Scientist: This site on a bacterial toxin sets hydrophobic side chains beside charged ones, so a binder must cover a greasy surface while accommodating the charges around it.

The target sequence is: MIVWDEKKNIKLKLERNISFETVSDIILNKQYLDILDNPSRADQNLFVIEVNKYIYAVPFIIDKESNIVLKTIFPSRKLNKKYGGKND

The starting minibinder, 94 residues long, is: SVYDLVAKFLSKKDRRALRQDIRDARKALRKLKKNPTKKARIDAIIFLTLLKIGLVQLRASLVEKSTDKDRIKEIKASHKAAIDQIKAAIKALQ

Predicted structure:
């Protein structure tokens, strides 16, 4: 399964107008751009995802039941520079 | 094989989608065998997990469409066997 904390999801919807449901659909369709190490959390990885022309990082773990556990969603200008359009 | 356990229950479209998910997972496993990096291991775990999720979704759809209790038991047993193989493969990489 792809799972998350619903209290966090509600907060993301209210504060950032983005949801774990949207992220889950992208992951299930293999539409993520990359998987990276999380430099701040050695126990976590990041999905790199594009939603509405913004690049987001999505920290996750794989739990002992083999679920993808999504932790949060944050926009990233650094990742947008790397994975977005590169026209100078 | 995972495919052989469940294929008889699936439409042509679903068989094709399942074969693609299996190919994607096998490709990730071959890459990991050739170059056993942390990234290759995480990629393989993710593709195996997506394959497992796909099987869970196929099982749910087949059960919803079925009215025959004996066929429902067959669907559940075959998909459980396939899912358990994938869970074991994921655990071996963790």
């Amino acid at each position: 399964m792809i799972v998350w904390d619903e209290k966090k999801n509600i907060k993301l919807k209210l504060e950032r107008n983005i949801s774990f449901e949207t992220v889950s659909d992208i992951i299930l369709n293999k539409q993520y751009l990359d998987i990276l190490d999380n430099p701040s959390r050695a126990d976590q990885n990041l999905f790199v995802i594009e939603v509405n022309k913004y690049i987001y990082a999505v920290p996750f773990i794989i739990d002992k039941e083999s679920n993808i556990v999504l932790k949060t969603i944050f926009p990233s200008r650094k990742l947008n520079k790397k994975y977005g359009g590169k026209n100078d | 094989s995972v495919y052989d356990l469940v294929a008889k229950f699936l439409s042509k479209k679903d068989r094709r989608a399942l074969r693609q998910d299996i190919r994607d997972a096998r490709k990730a496993l071959r890459k990991l065998k050739k170059n056993p990096t942390k990234k290759a291991r995480i990629d393989a775990i993710i593709f195996l997990t997506l394959l497992k999720i796909g099987l869970v979704q196929l099982r749910a759809s087949l059960v919803e469409k079925s009215t025959d209790k004996d066929r429902i038991k067959e669907i559940k047993a075959s998909h459980k066997a396939a899912i358990d193989q994938i869970k074991a493969a994921i655990k071996a990489l963790q």

Colleague: The binder meets the site mainly through helix 3. All structures and binding outcomes here are computed predictions, not measurements. Each candidate makes one replacement in the working design, the best binder so far, and is compared with it.

Scientist: Binder Phe47, in helix 3, rests against target Lys30. What is your verdict on p.Phe47Leu?

Colleague: Favourable; predicted binding goes up, and this becomes the working design. Leucine keeps that contact, and binder Ile42 gains one with target Ile35. A smaller aliphatic group may let the helix settle better.

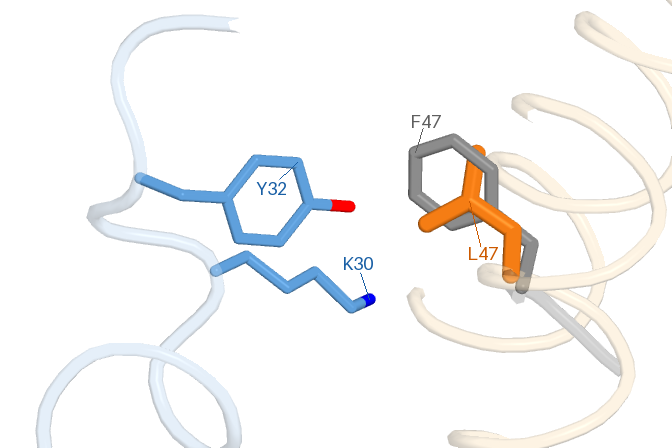
The p.Phe47Leu replacement, with the old side chain gray, the new one orange, and target Lys30 and Tyr32 blue. Throughout, dashed lines are the polar contacts of just the one model drawn; the text follows the consensus of the predictions, so the two can differ.

Scientist: Binder His79, in helix 4, has no lasting target contact. What would you expect from p.His79Phe?

Colleague: Expect roughly unchanged binding. Phenylalanine finds no partner either, probably because the position lies away from the interface. Histidine stays.

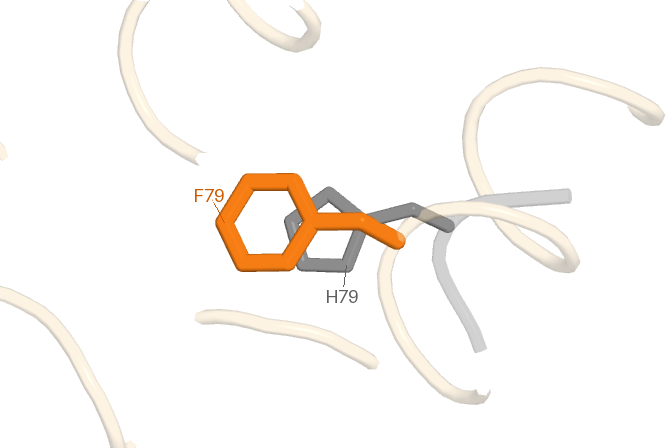
The p.His79Phe replacement, with no target residue near enough to draw.

Scientist: Binder Ile53, in helix 3, lies against target Met1. How does p.Ile53Leu look?

Colleague: Poor; modelled binding deteriorates. Leucine still meets Met1, and packing is added elsewhere, so the contacts don't explain the loss.

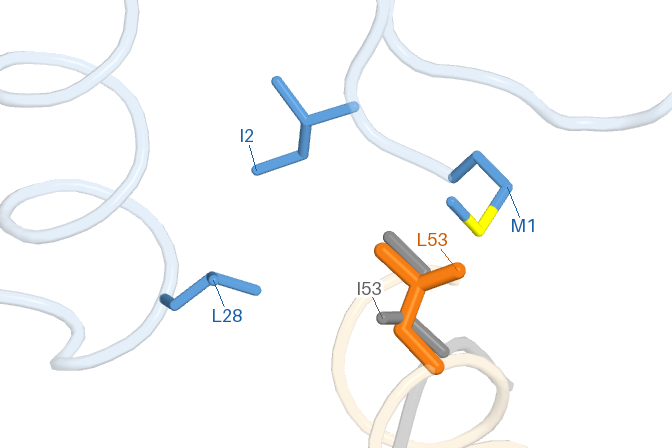
The p.Ile53Leu replacement beside target Met1, Ile2 and Leu28.

Scientist: Binder Gln20, in helix 2, only grazes target Lys30. Your verdict on p.Gln20Tyr?

Colleague: Neutral; predicted binding is flat. Tyrosine's contact is just as marginal, so the ring apparently adds little. Glutamine stays.

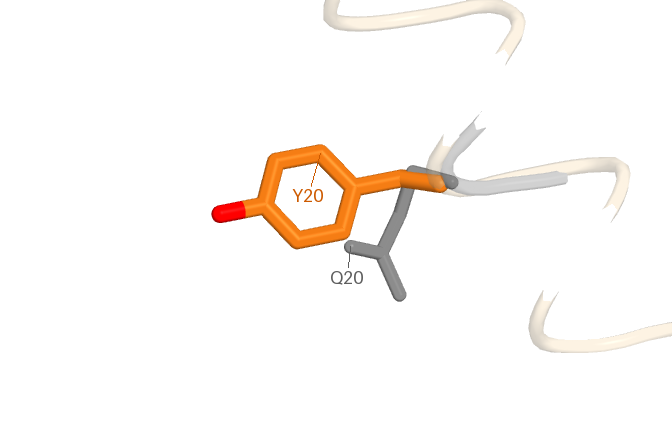
The p.Gln20Tyr replacement, with no target residue near enough to draw.

Scientist: Binder Thr49, in helix 3, sits on target Ile68. What should I expect from p.Thr49Tyr?

Colleague: Expect much weaker binding. Tyrosine touches target Met1, Ser66 and Ile68 and hydrogen-bonds to the Met1 backbone. However, binder Lys52 loses its hydrogen bonds to the backbone of target Glu65 and Ser66, and binder Ile53 leaves Met1. The ring seems to displace its neighbours.

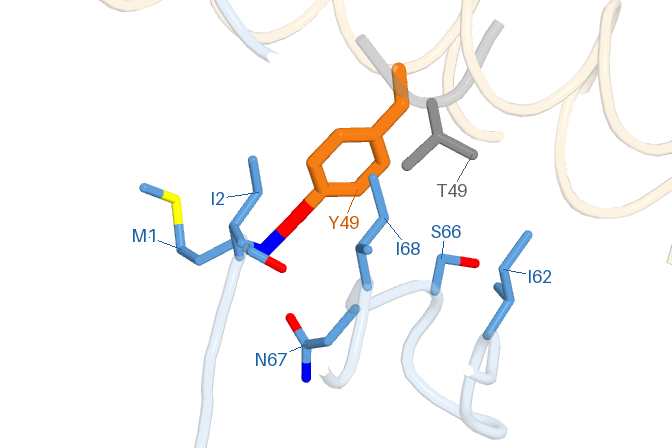
The p.Thr49Tyr replacement with target residues including Met1, Ser66 and Ile68.

Scientist: Back at binder Ile53, against target Met1, how does p.Ile53Tyr look?

Colleague: Poor; computed binding weakens. Tyrosine keeps the Met1 contact, but binder Lys52 loses its hydrogen bond to the target Ser66 backbone. Isoleucine's particular shape may matter, since leucine also falls short.

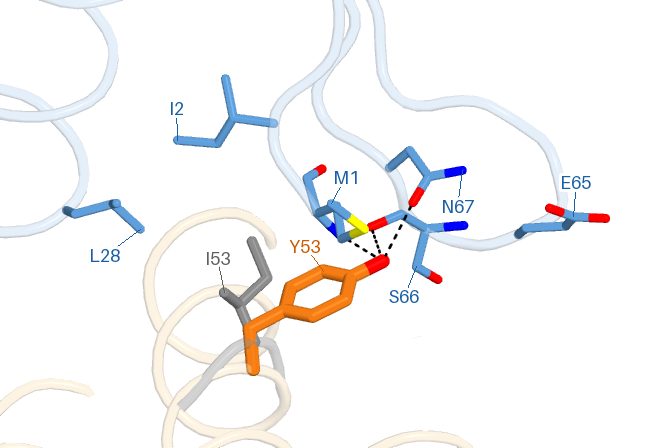
The p.Ile53Tyr replacement with target residues including Met1, Leu28 and Ser66.

Scientist: And your verdict on p.Ile53Pro, at that same contact?

Colleague: Unfavourable; predicted binding goes down. Proline meets target Leu28 instead of Met1. Lacking a backbone amide hydrogen, it may also disturb the helix. Isoleucine stays.

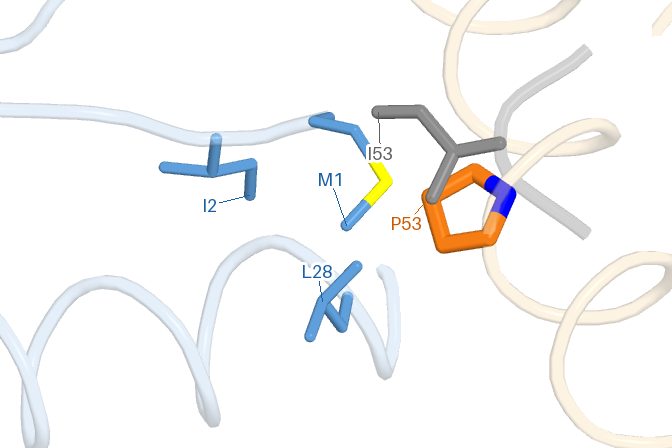
The p.Ile53Pro replacement beside target Met1, Ile2 and Leu28.

Scientist: Binder Lys38, in helix 3, forms a salt bridge with target Asp37 at the start but only brushes it in the working design. What would you expect from p.Lys38Glu?

Colleague: Expect weaker binding, likely. Glutamate holds no steady contact, and binder Ile42 loses target Ile35, though other packing appears. Repulsion between the two carboxylates is a plausible contributor.

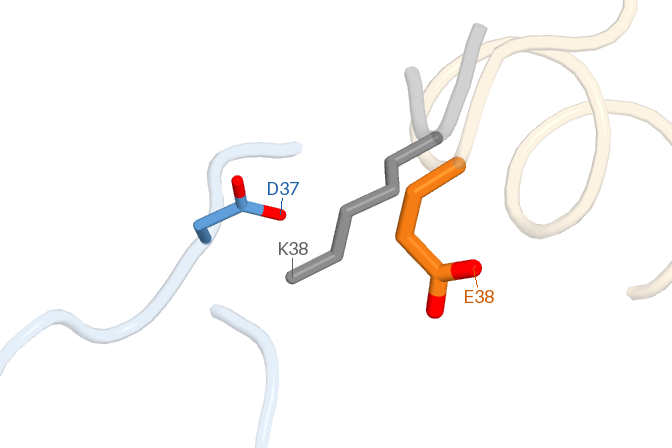
The p.Lys38Glu replacement beside target Asp37.

Scientist: Binder Leu47 leans on target Lys30. How does p.Leu47Ser look?

Colleague: Poor; modelled binding declines. Serine loses the contact and is probably too short and polar to cover lysine's hydrocarbon stem. Shrinking this side chain seems to help only up to a point.

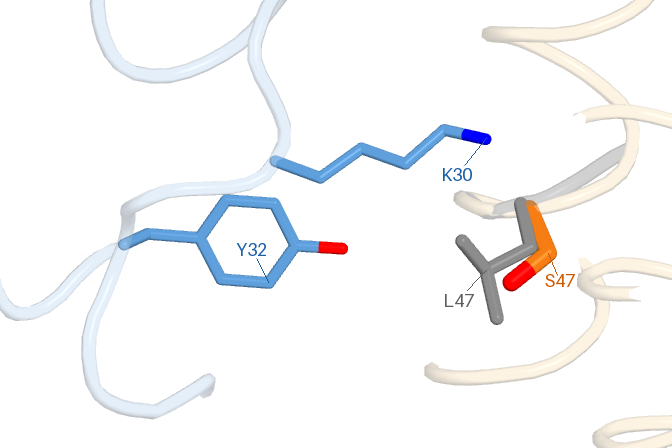
The p.Leu47Ser replacement beside target Lys30 and Tyr32.

Scientist: Returning to binder Thr49, on target Ile68, what verdict does p.Thr49Phe get?

Colleague: Unfavourable; predicted binding drops. Phenylalanine reaches target Met1, Ile2 and Ile68, yet binder Lys52 again loses both hydrogen bonds to the target backbone. The two aromatic candidates share that loss, suggesting that bulk here costs more than its new contacts repay.

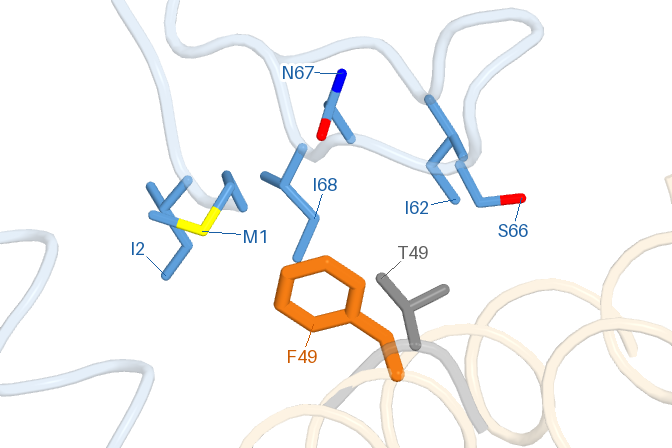
The p.Thr49Phe replacement with target residues including Met1, Ile2 and Ile68.

Scientist: Binder Leu50, in helix 3, nestles against target Leu28. What would you expect from p.Leu50Trp?

Colleague: Expect far weaker binding. The prediction gives no reliable placement for this candidate, so there are no contacts to interpret. The indole may simply be too large.

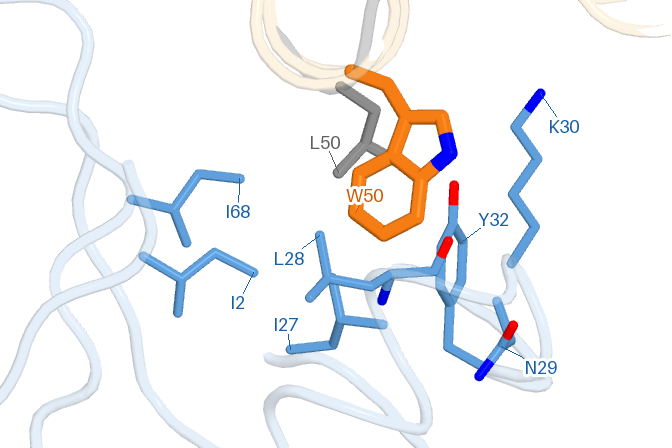
The p.Leu50Trp replacement with target residues including Ile27, Leu28 and Lys30.

Scientist: Binder Ile46, in helix 3, touches target Ile35, Phe47, Phe60 and Ile68. How does p.Ile46Gln look?

Colleague: Very poor; predicted binding deteriorates sharply, and the bound arrangement becomes uncertain. A polar amide would probably shed water in this hydrophobic patch without finding hydrogen bonds in return.

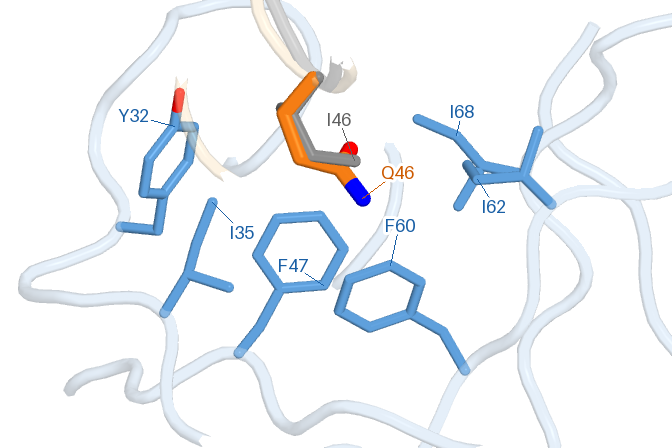
The p.Ile46Gln replacement laid onto the earlier design's pose, with target residues including Ile35, Phe47, Phe60 and Ile68.

Scientist: What is your verdict on p.Leu50Phe, where the binder's leucine meets target Leu28?

Colleague: Strongly unfavourable; computed binding falls a long way. The ring contacts target Ile27, Lys30, Tyr32 and Ile68 instead, while binder Ile46 loses target Phe47. It may wedge the helix away from the hydrophobic patch.

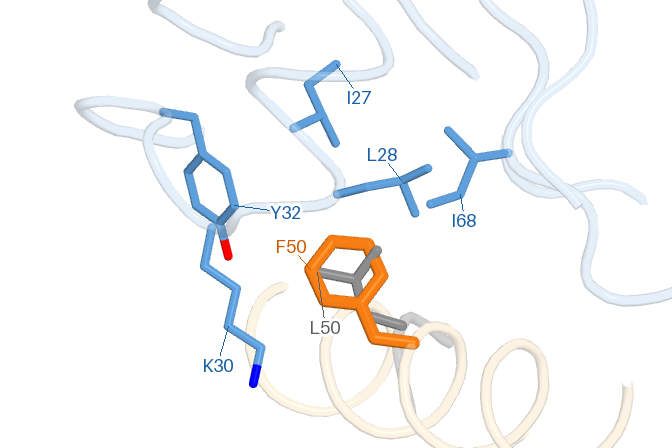
The p.Leu50Phe replacement among target Ile27, Leu28, Lys30, Tyr32 and Ile68.

Scientist: And what should I expect from p.Leu50Tyr, at that same contact with target Leu28?

Colleague: Expect much weaker binding, with no trustworthy model of the complex. All three aromatics fare badly, which suggests a space shaped for leucine's smaller, more flexible side chain.

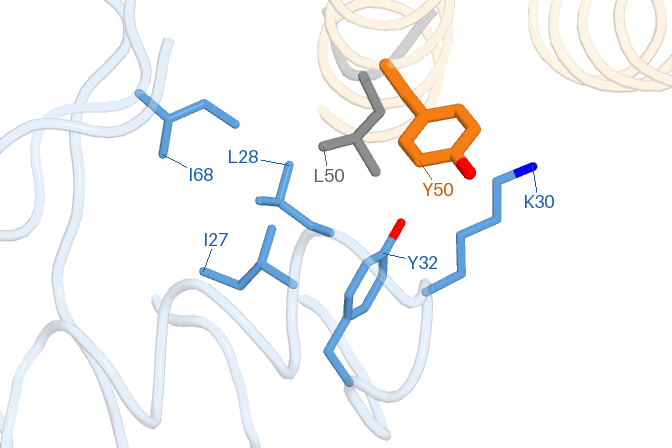
The p.Leu50Tyr replacement among target Ile27, Leu28, Lys30, Tyr32 and Ile68.

Scientist: Binder Lys38 still just brushes target Asp37. How does p.Lys38His look?

Colleague: Poor; modelled binding deteriorates. Histidine only skims target Asp37 and Asn45, and binder Ile42 again loses target Ile35. Histidine is mostly neutral, so this result and glutamate's together suggest that lysine's positive charge or reach matters.

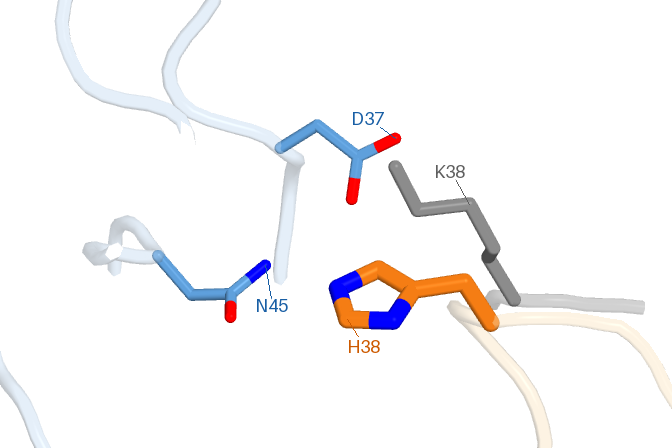
The p.Lys38His replacement beside target Asp37 and Asn45.

Scientist: Binder Ile46 sits among target Ile35, Phe47, Phe60 and Ile68. Your verdict on p.Ile46Val?

Colleague: Favourable; predicted binding rises, and the replacement joins p.Phe47Leu in the working design. Valine gives up Ile68 but keeps the other partners, while binder Lys87, in helix 4, gains a salt bridge with target Glu65. Trimming a carbon while staying hydrophobic may let the binder seat more comfortably.

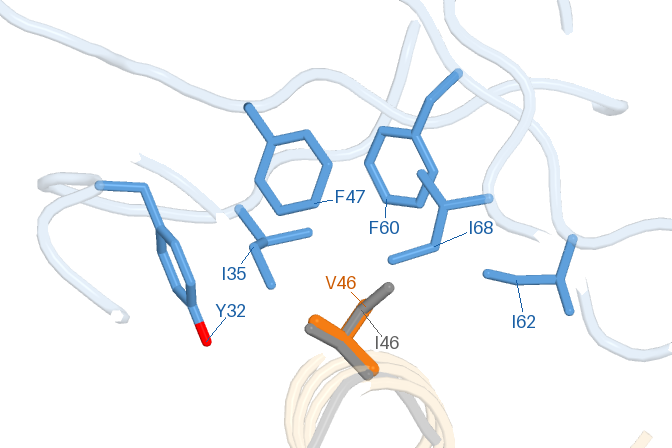
The p.Ile46Val replacement with target residues including Ile35, Phe47, Phe60 and Ile68.

Scientist: Binder Val56, in helix 3, makes no consistent target contact. What would you expect from p.Val56Glu?

Colleague: Expect stronger binding, probably, so it is carried forward. Glutamate hydrogen-bonds to the backbone of target Met1, and binder Leu50 and Lys87 gain packing against target Lys30 and Glu65, respectively. The longer side chain likely helps by offering an acceptor that valine lacks.

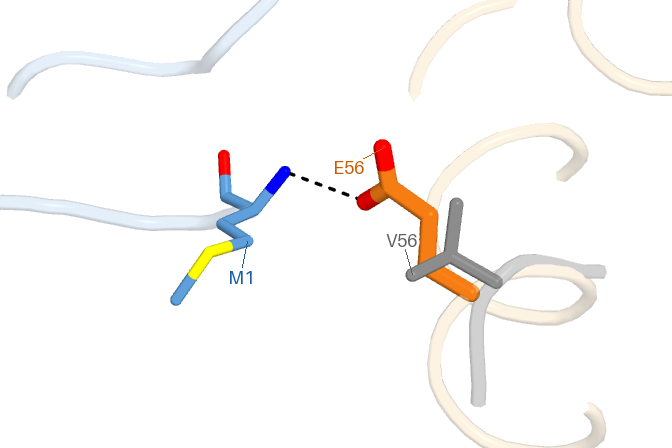
The p.Val56Glu replacement beside target Met1.

Scientist: Which design is best overall?

Colleague: The one carrying p.Ile46Val + p.Phe47Leu + p.Val56Glu. It is predicted to bind far better than the starting design, with a confidently modelled interface.

Its sequence is: SVYDLVAKFLSKKDRRALRQDIRDARKALRKLKKNPTKKARIDAIVLLTLLKIGLEQLRASLVEKSTDKDRIKEIKASHKAAIDQIKAAIKALQ

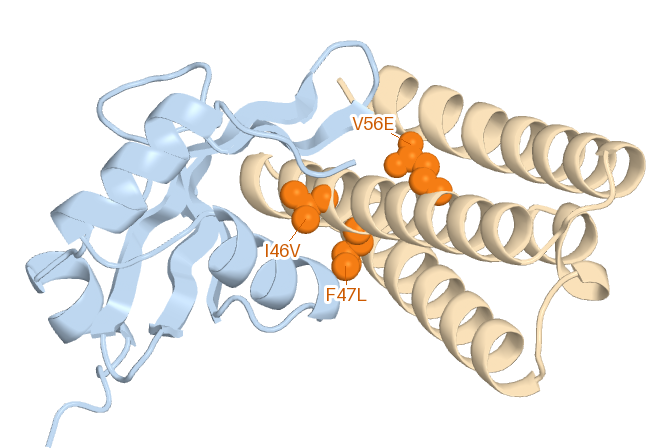
The final complex, with the target pale blue, the binder pale orange, and side chains that differ from the start as orange spheres.

Scientist: So what does this target want from a binder?

Colleague: The predictions favour compact side chains along helix 3. Binder Val46 covers target Ile35, Phe47 and Phe60, while binder Leu50 fits against target Ile27, Leu28 and Lys30. Around them, the binder does best with leucine at 47, threonine at 49 and isoleucine at 53.

Charged side chains secure the edges. Binder Lys52 and Glu56 hydrogen-bond to the target backbone at Ser66 and Met1, respectively, and binder Lys38 pairs with target Asp37. The model also bridges binder Asp21 and Asp24 to target Lys30, binder Lys39 to target Asp34, and binder Lys87 to target Glu65, though no candidate replaces those residues.

The predictions disfavour aromatics at binder positions 49 and 50, polar glutamine at 46 or serine at 47, and every replacement tried for Ile53 or Lys38. They favour a close fit that preserves neighbouring interactions over a larger side chain that merely touches more of the target.